Designing a Minibinder Against a DUF1433 Protein from Priestia

An acidic protein surface is a difficult place to bind, because its carboxylates are well solvated and costly to bury without polar partners. The site considered here, on a DUF1433 domain-containing protein from Priestia, is largely helical and mixes many such groups with a few nonpolar side chains.

The target sequence is MSDQELAEQHGKKMKPAIKKLLKEQDINHFITSIHFEDDIYINPMGHIIVDGYVNNDPKYSFSADLLMTSKEVGSLSTSPELSEKFIDKDEEARLLKEAEEEDKQNSGK

The starting binder, of 67 residues, is QKDEELLEELAELFKEAVRNGADYDEIRYIFEAFRSNGFSPTEILEAIRGNASSYRVLLKLVAEFLK

The predicted pose of the binder on its target:
Amino acid sequence: MSDQELAEQHGKKMKPAIKKLLKEQDINHFITSIHFEDDIYINPMGHIIVDGYVNNDPKYSFSADLLMTSKEVGSLSTSPELSEKFIDKDEEARLLKEAEEEDKQNSGK
Amino acid sequence: QKDEELLEELAELFKEAVRNGADYDEIRYIFEAFRSNGFSPTEILEAIRGNASSYRVLLKLVAEFLK
């Protein structure tokens, strides 16, 4: 079996793990559908790449980086547009408020 | 205008490190470089906000800093 055929087999096996990671990050319940691109490939670093997108919109894209020797996803990258949908808006608001209060104490006091 | 140029340079380094999957120590080192050069958490967040992948990572670092 060729390296490419082995990579495709492994990438297909890893799709449930990739879905699990996406659902874990989807704290705002934005994802309604997940599409995996058919083209599973090996990058110049020798990693298996599985690409896709959510909600039938390619700008909400993701890329999983896999190693043949691992049963775990090595890394999962999401496009800036998709990543924004995963932000905890309440936590962001609290942190921005705290950062602004720190700035006021340092500048005006 | 040196401060604005340095902020942009550090922001690009941060975004590139996140994009390339750099480990936590490298990413934290770049955050500390912002801070040692006098940039506030607010300034850093604004410089990175246009890249939501990096922004998510930065929010975690800012949360740790503010504890």
């Amino acid at each position: 079996m060729s390296d490419q055929e082995l990579a495709e087999q492994h990438g297909k096996k890893m799709k449930p793990a990739i879905k699990k990671l996406l659902k874990e990050q989807d704290i705002n319940h934005f994802i309604t559908s997940i599409h995996f691109e058919d083209d599973i490939y090996i990058n110049p670093m020798g990693h298996i790449i599985v690409d896709g997108y959510v909600n039938n919109d390619p700008k909400y894209s993701f890329s999983a980086d896999l190693l043949m020797t691992s049963k775990e996803v090595g890394s999962l990258s999401t496009s800036p547009e998709l990543s924004e949908k995963f932000i905890d808006k309440d936590e962001e608001a609290r942190l921005l408020k705290e950062a602004e209060e720190e700035d006021k104490q340092n500048s005006g006091k | 205008q040196k401060d604005e140029e340095l902020l942009e340079e550090l922001a690009e380094l941060f975004k590139e490190a996140v994009r390339n999957g750099a480990d936590y120590d490298e990413i934290r080192y770049i955050f500390e470089a912002f801070r040692s050069n006098g940039f506030s958490p607010t300034e850093i967040l604004e410089a990175i906000r246009g890249n939501a992948s990096s922004y998510r990572v930065l929010l975690k670092l800012v949360a740790e800093f503010l504890k």

All structures are computed, and every statement about binding is a prediction from a modeled interface rather than a measurement. Each design applies binder substitutions to the baseline, the best sequence so far. The first baseline is the starting binder, for which no reliable bound arrangement is predicted.

(1) Pro41Leu, compared with the baseline, has a large predicted advantage. The binder now adopts a defined pose, with Leu41 in helix 3 resting against target Ala99 and Glu102 and forming a backbone hydrogen bond to target Asp103. Leucine probably helps twice, supplying nonpolar bulk and the amide hydrogen that proline lacks. This design becomes the baseline.

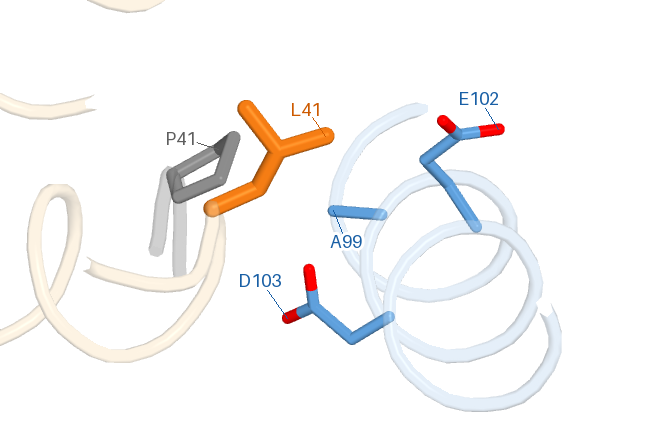
Pro41Leu beside target Ala99, Glu102 and Asp103, with the old side chain gray, the new one orange and target residues blue. Each close-up shows one of several predicted models, with close polar atoms joined by dashes; the text follows the consensus of the predictions, so the two can differ.

(2) Following Ser40Glu and Leu66Phe, the modeled complex is about equally stable. Loop residue 40 trades a hydrogen bond to target Asp103 for an approach between like charges, while Phe66 in helix 4 adds target Ala99 to leucine's contacts with Glu98 and Glu102. The effects may cancel, or both may be small. The baseline stands.

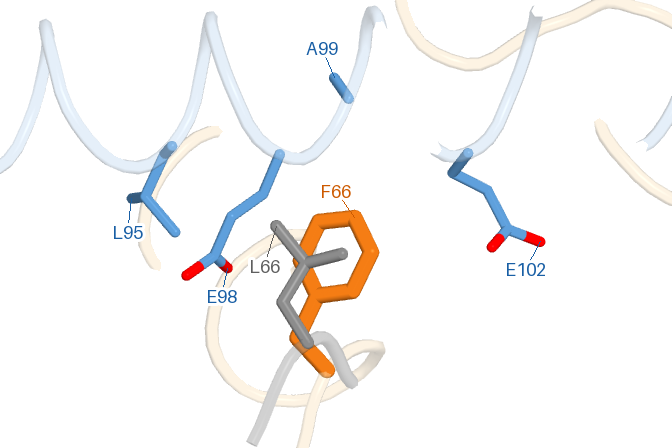
Leu66Phe with target Leu95, Glu98, Ala99 and Glu102.

(3) Ala52Pro with Ser53Pro is predicted to make the binder hold the target better. Previously these helix 4 residues reached only target Ser83, and Ser53 only marginally. Both prolines lie against target Pro80 and Ser83, and Pro52 also meets Glu84. The rings plausibly add surface and stiffen the start of the helix, although their contributions cannot be separated. Both enter the baseline.

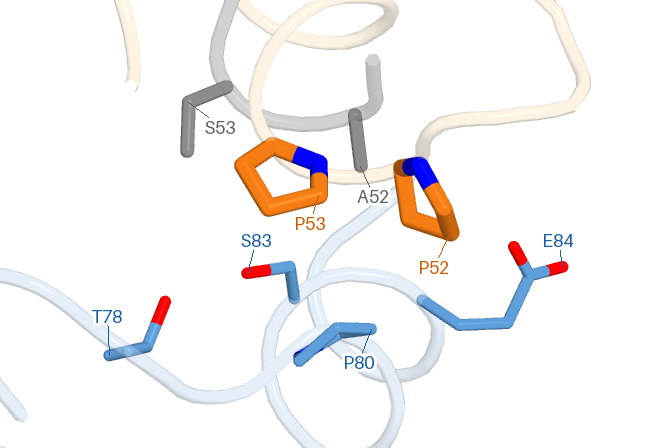
Ala52Pro and Ser53Pro with target Thr78, Pro80, Ser83 and Glu84.

(4) The variant carrying Arg35Val, Thr42Val, Tyr55Thr and Leu59Tyr loses much of the baseline's predicted strength, and no dependable pose remains. In the baseline, Thr42 hydrogen-bonds to target Asp103, Tyr55 hydrogen-bonds to target Glu92, Leu59 contacts target Glu92 and Leu95, and Arg35 only grazes Asp103. Valine lacks threonine's hydroxyl, and threonine lacks tyrosine's reach, but no single substitution can be blamed. All are discarded.

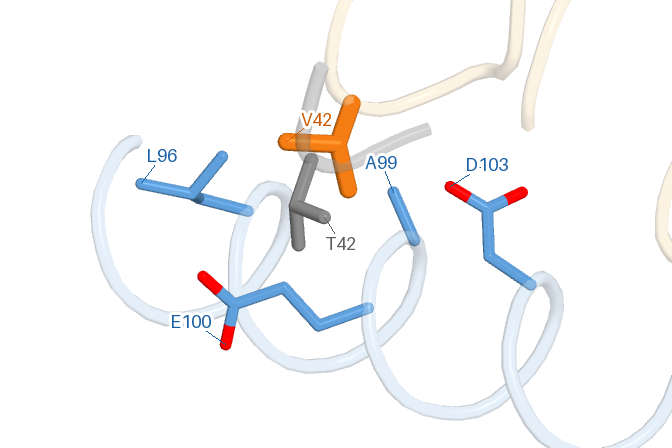
Thr42Val with target Leu96, Ala99, Glu100 and Asp103.

(5) Pro52Thr with Arg56Lys leaves a large predicted advantage with the baseline, which is kept. Thr52 retains target Ser83 but loses Pro80 and Glu84. Lys56, in helix 4, preserves arginine's hydrogen bond to target Gln25 and its contact with Phe86, yet loses Ser83 and Ile87. Thinner packing across this patch is the likely cause.

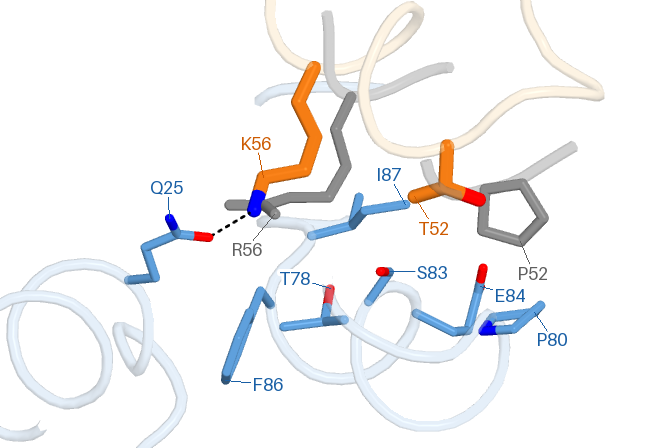
Arg56Lys and Pro52Thr with target Gln25, Thr78, Pro80, Ser83, Glu84, Phe86 and Ile87.

(6) Following Thr42Glu alone, the complex is predicted to be far less stable, with no trustworthy pose. Thr42, in helix 3, fits against target Ala99 and Glu100 and bonds to Asp103 through both backbone and side chain. Glutamate would replace this compact donor with a negative charge beside two target carboxylates. Threonine stays.

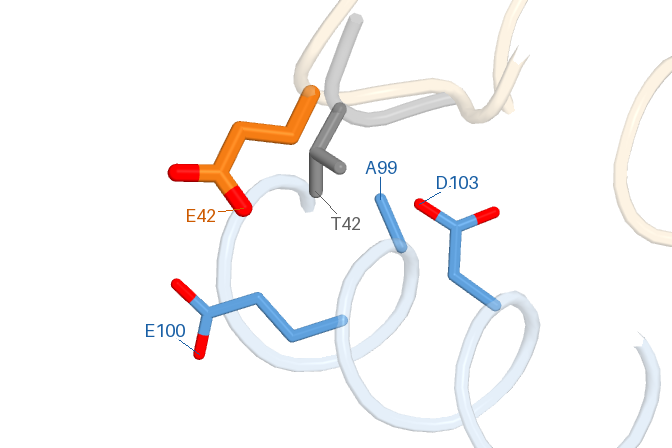
Thr42Glu laid onto the baseline pose, with target Ala99, Glu100 and Asp103.

(7) Leu41Lys, Thr42Lys, Arg49His and Pro53Trp together make predicted binding far worse, and the pose cannot be assigned. The set alters both residues bonded to target Asp103, the Arg49 salt bridge to target Glu92, and the ring against target Pro80. Two lysines facing an acidic surface apparently cannot compensate, and the baseline is unchanged.

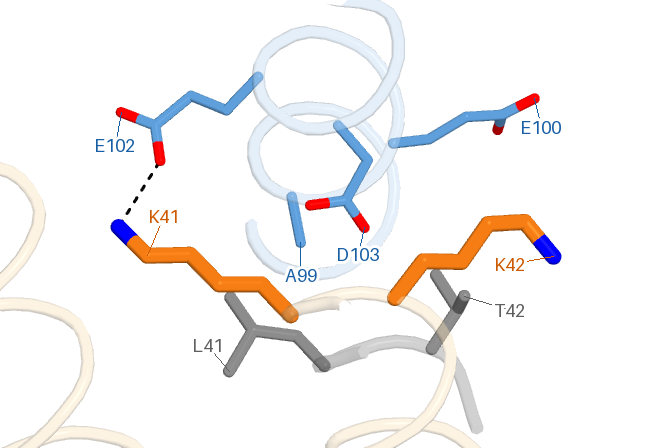
Leu41Lys and Thr42Lys with target Ala99, Glu100, Glu102 and Asp103.

(8) The interaction modeled for Leu41Ala with Pro53Lys is much weaker than the baseline's. Ala41 only brushes target Ala99 and Asp103, without leucine's backbone bond, and Lys53 gives up target Pro80 for glancing contacts with Leu76, Ser77 and Ser83. Binder Tyr55 and Arg56 also lose packing. New contacts from binder Ser40 and Leu45 seem insufficient to offset loosening at both ends, and the design is dropped.

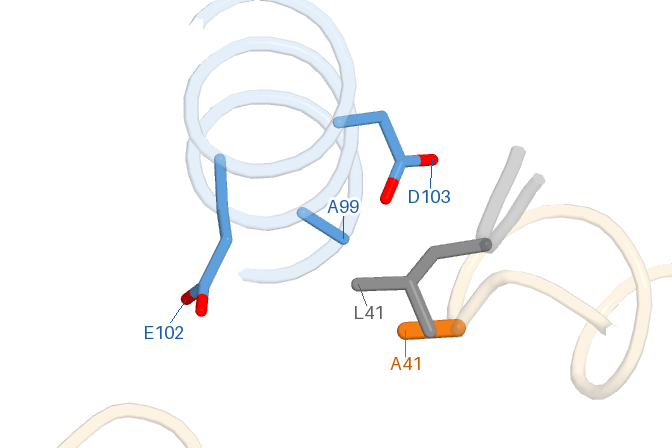
Leu41Ala with target Ala99, Glu102 and Asp103.

(9) Against Ser40Lys, Arg56Tyr, Leu59Pro and Phe65Met combined, the prediction strongly favors the baseline, which is retained. The pose shifts, taking Tyr56 from the target's Phe86 and Ile87 to its Asp88 backbone, Glu91 and Leu95, while Pro52 leaves target Pro80 and Glu84. Lys40 still meets target Asp103, but Pro59 loses target Glu92 and Met65 loses target Glu102. A proline within helix 4 may distort it, though this is not tested alone.

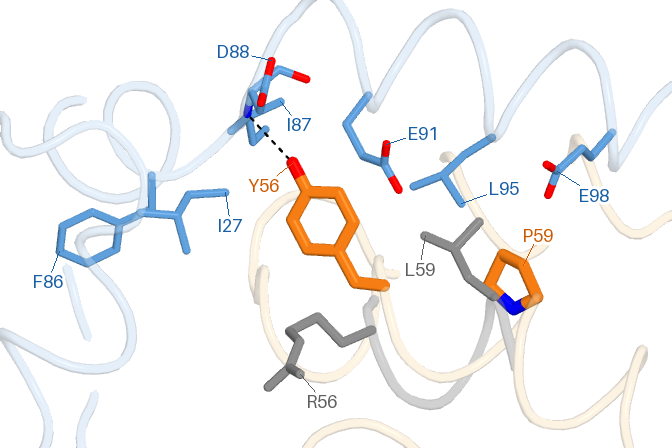
Arg56Tyr and Leu59Pro, the old binder laid onto the new pose, with target Ile27, Phe86, Ile87, Asp88, Glu91, Leu95 and Glu98.

(10) Following Tyr55His, the computed complex is far less stable and lacks a credible pose. Tyr55, in helix 4, lies against target Ile87 and Glu92 while hydrogen-bonding to the latter. The shorter, more polar histidine probably cannot perform both tasks. Tyrosine is retained.

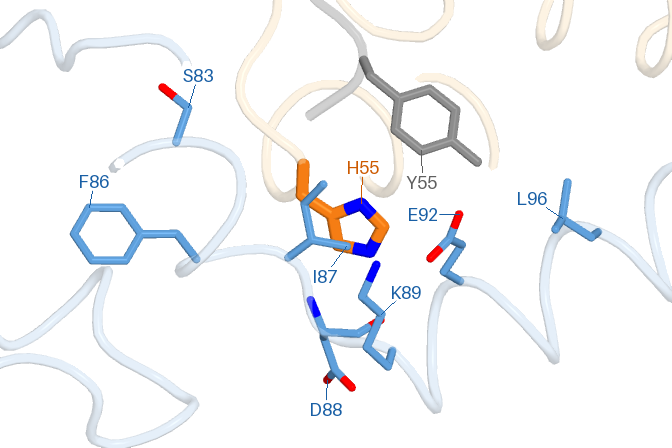
Tyr55His laid onto the baseline pose, with target Ser83, Phe86, Ile87, Asp88, Lys89, Glu92 and Leu96.

(11) Arg56Leu is expected to make the binder engage the target better. Leucine surrenders the hydrogen bond to target Gln25 but keeps the contacts with Ser83, Phe86 and Ile87. Lys56 in design 5 did nearly the reverse, which suggests that covering this largely nonpolar patch, preferably without a charge, matters more than the bond. Leu56 joins the baseline.

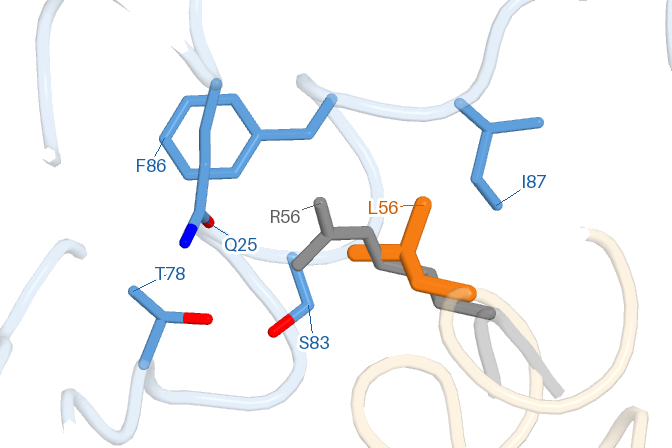
Arg56Leu with target Gln25, Thr78, Ser83, Phe86 and Ile87.

(12) The Leu41Asn variant loses predicted strength against the baseline. Asn41 hydrogen-bonds to target Glu102 but forfeits leucine's packing and backbone bond. Binder Arg35 gains a salt bridge to target Glu102, and Ser40 a hydrogen bond to target Asp103, yet these polar additions apparently do not replace a nonpolar cover over Ala99. Leucine remains.

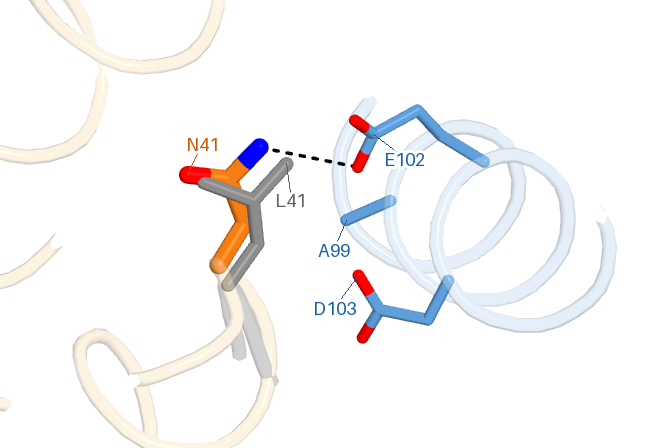
Leu41Asn with target Ala99, Glu102 and Asp103.

(13) Phe65Tyr and the baseline are roughly tied in predicted binding. Either ring, near the end of helix 4, rests on target Glu102, and the added hydroxyl finds no target partner. Phenylalanine is kept.

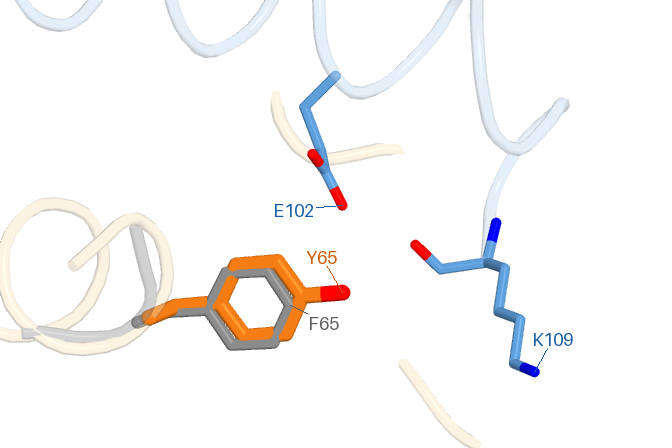
Phe65Tyr with target Glu102 and Lys109.

(14) Following Glu43Met, modeled stability is about the same. Neither side chain at this helix 3 position maintains contact with the target, which may explain why removing the charge matters little. The substitution is not adopted.

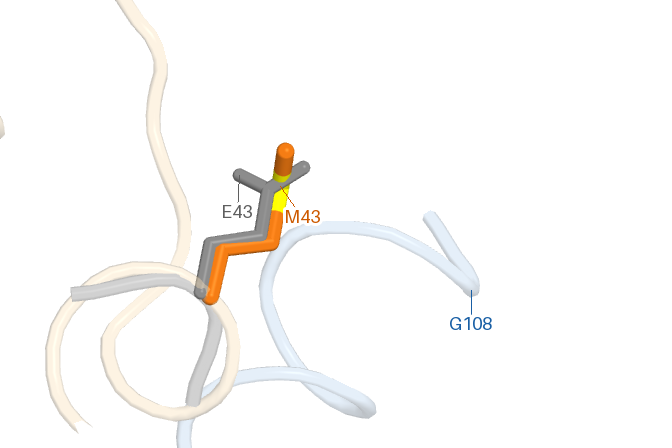
Glu43Met with target Gly108.

(15) Leu7Phe, Leu45Met, Glu46Arg and Ser54Ala together improve predicted binding. Met45, in helix 3, settles onto target Leu96, which leucine only skimmed along with Ala99. Positions 7, 46 and 54 make no persistent target contact before or after. Binder Arg49 gains a salt bridge to target Glu84, although it also approaches Lys89. Closer packing and a more favorable overall charge may both contribute, but neither is isolated. All four enter the baseline.

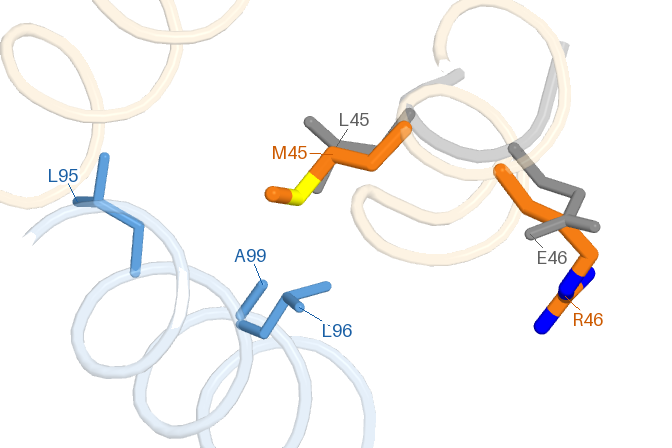
Leu45Met and Glu46Arg with target Leu95, Leu96 and Ala99.

(16) The Gly38Ser and Ser40His variant roughly keeps the baseline's predicted strength. Gly38 had no stable contact and Ser40 touched only target Asp103. Both new loop residues bond to the backbone of target Lys109, and His40 also bonds to that of Asn106 and Gly108. These contacts bring no clear benefit, perhaps because the target's terminal segment is flexible, and the baseline stands.

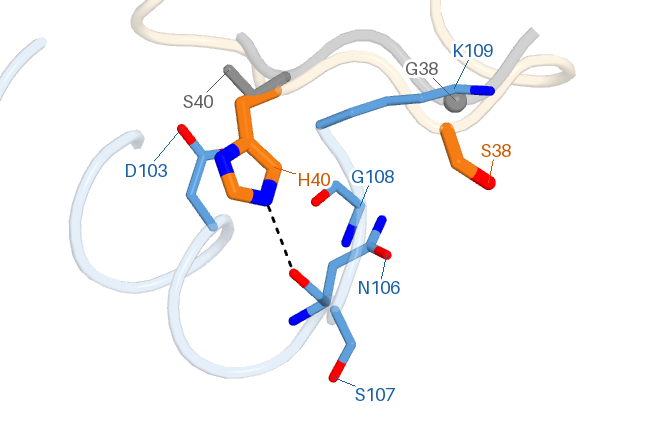
Ser40His and Gly38Ser with target Asp103, Asn106, Ser107, Gly108 and Lys109.

The best binder overall is design 15, predicted to bind far better than the starting sequence and with a confidently modeled interface. It carries Leu7Phe, Pro41Leu, Leu45Met, Glu46Arg, Ala52Pro, Ser53Pro, Ser54Ala and Arg56Leu.

Its sequence is QKDEELFEELAELFKEAVRNGADYDEIRYIFEAFRSNGFSLTEIMRAIRGNPPAYLVLLKLVAEFLK

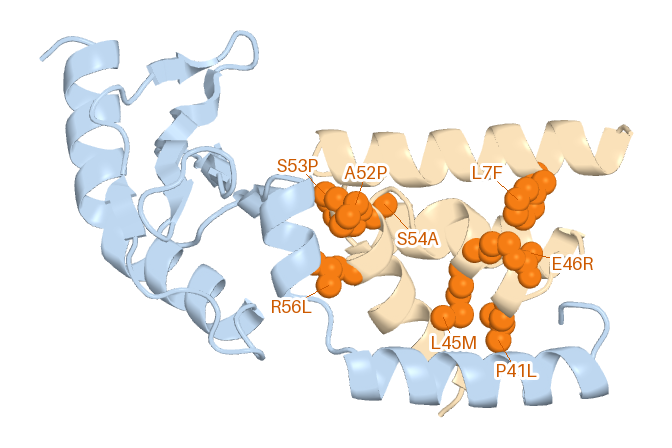
The final complex, with the target pale blue, the binder pale orange and side chains that differ from the start as orange spheres.

For this target, the predictions favor nonpolar packing supported by precisely placed hydrogen bonds. Single substitutions give the firmest evidence: binder position 41 prefers leucine over target Ala99, position 42 a compact threonine bonded to Asp103, position 55 a tyrosine spanning Ile87 and Glu92, and position 56 leucine against Phe86 and Ile87. Grouped substitutions also support prolines at 52 and 53 beside target Pro80, and methionine at 45 on Leu96. Binder Arg35 and Arg49 pair with target carboxylates, and Leu59 covers target Leu95.

The predictions disfavor proline or a small polar residue at 41, an acid at 42, a shorter ring at 55 and, less certainly, proline within helix 4. Changes tried at binder positions 38, 40, 43, 65 and 66 offer no clear predicted gain, even where they add contacts.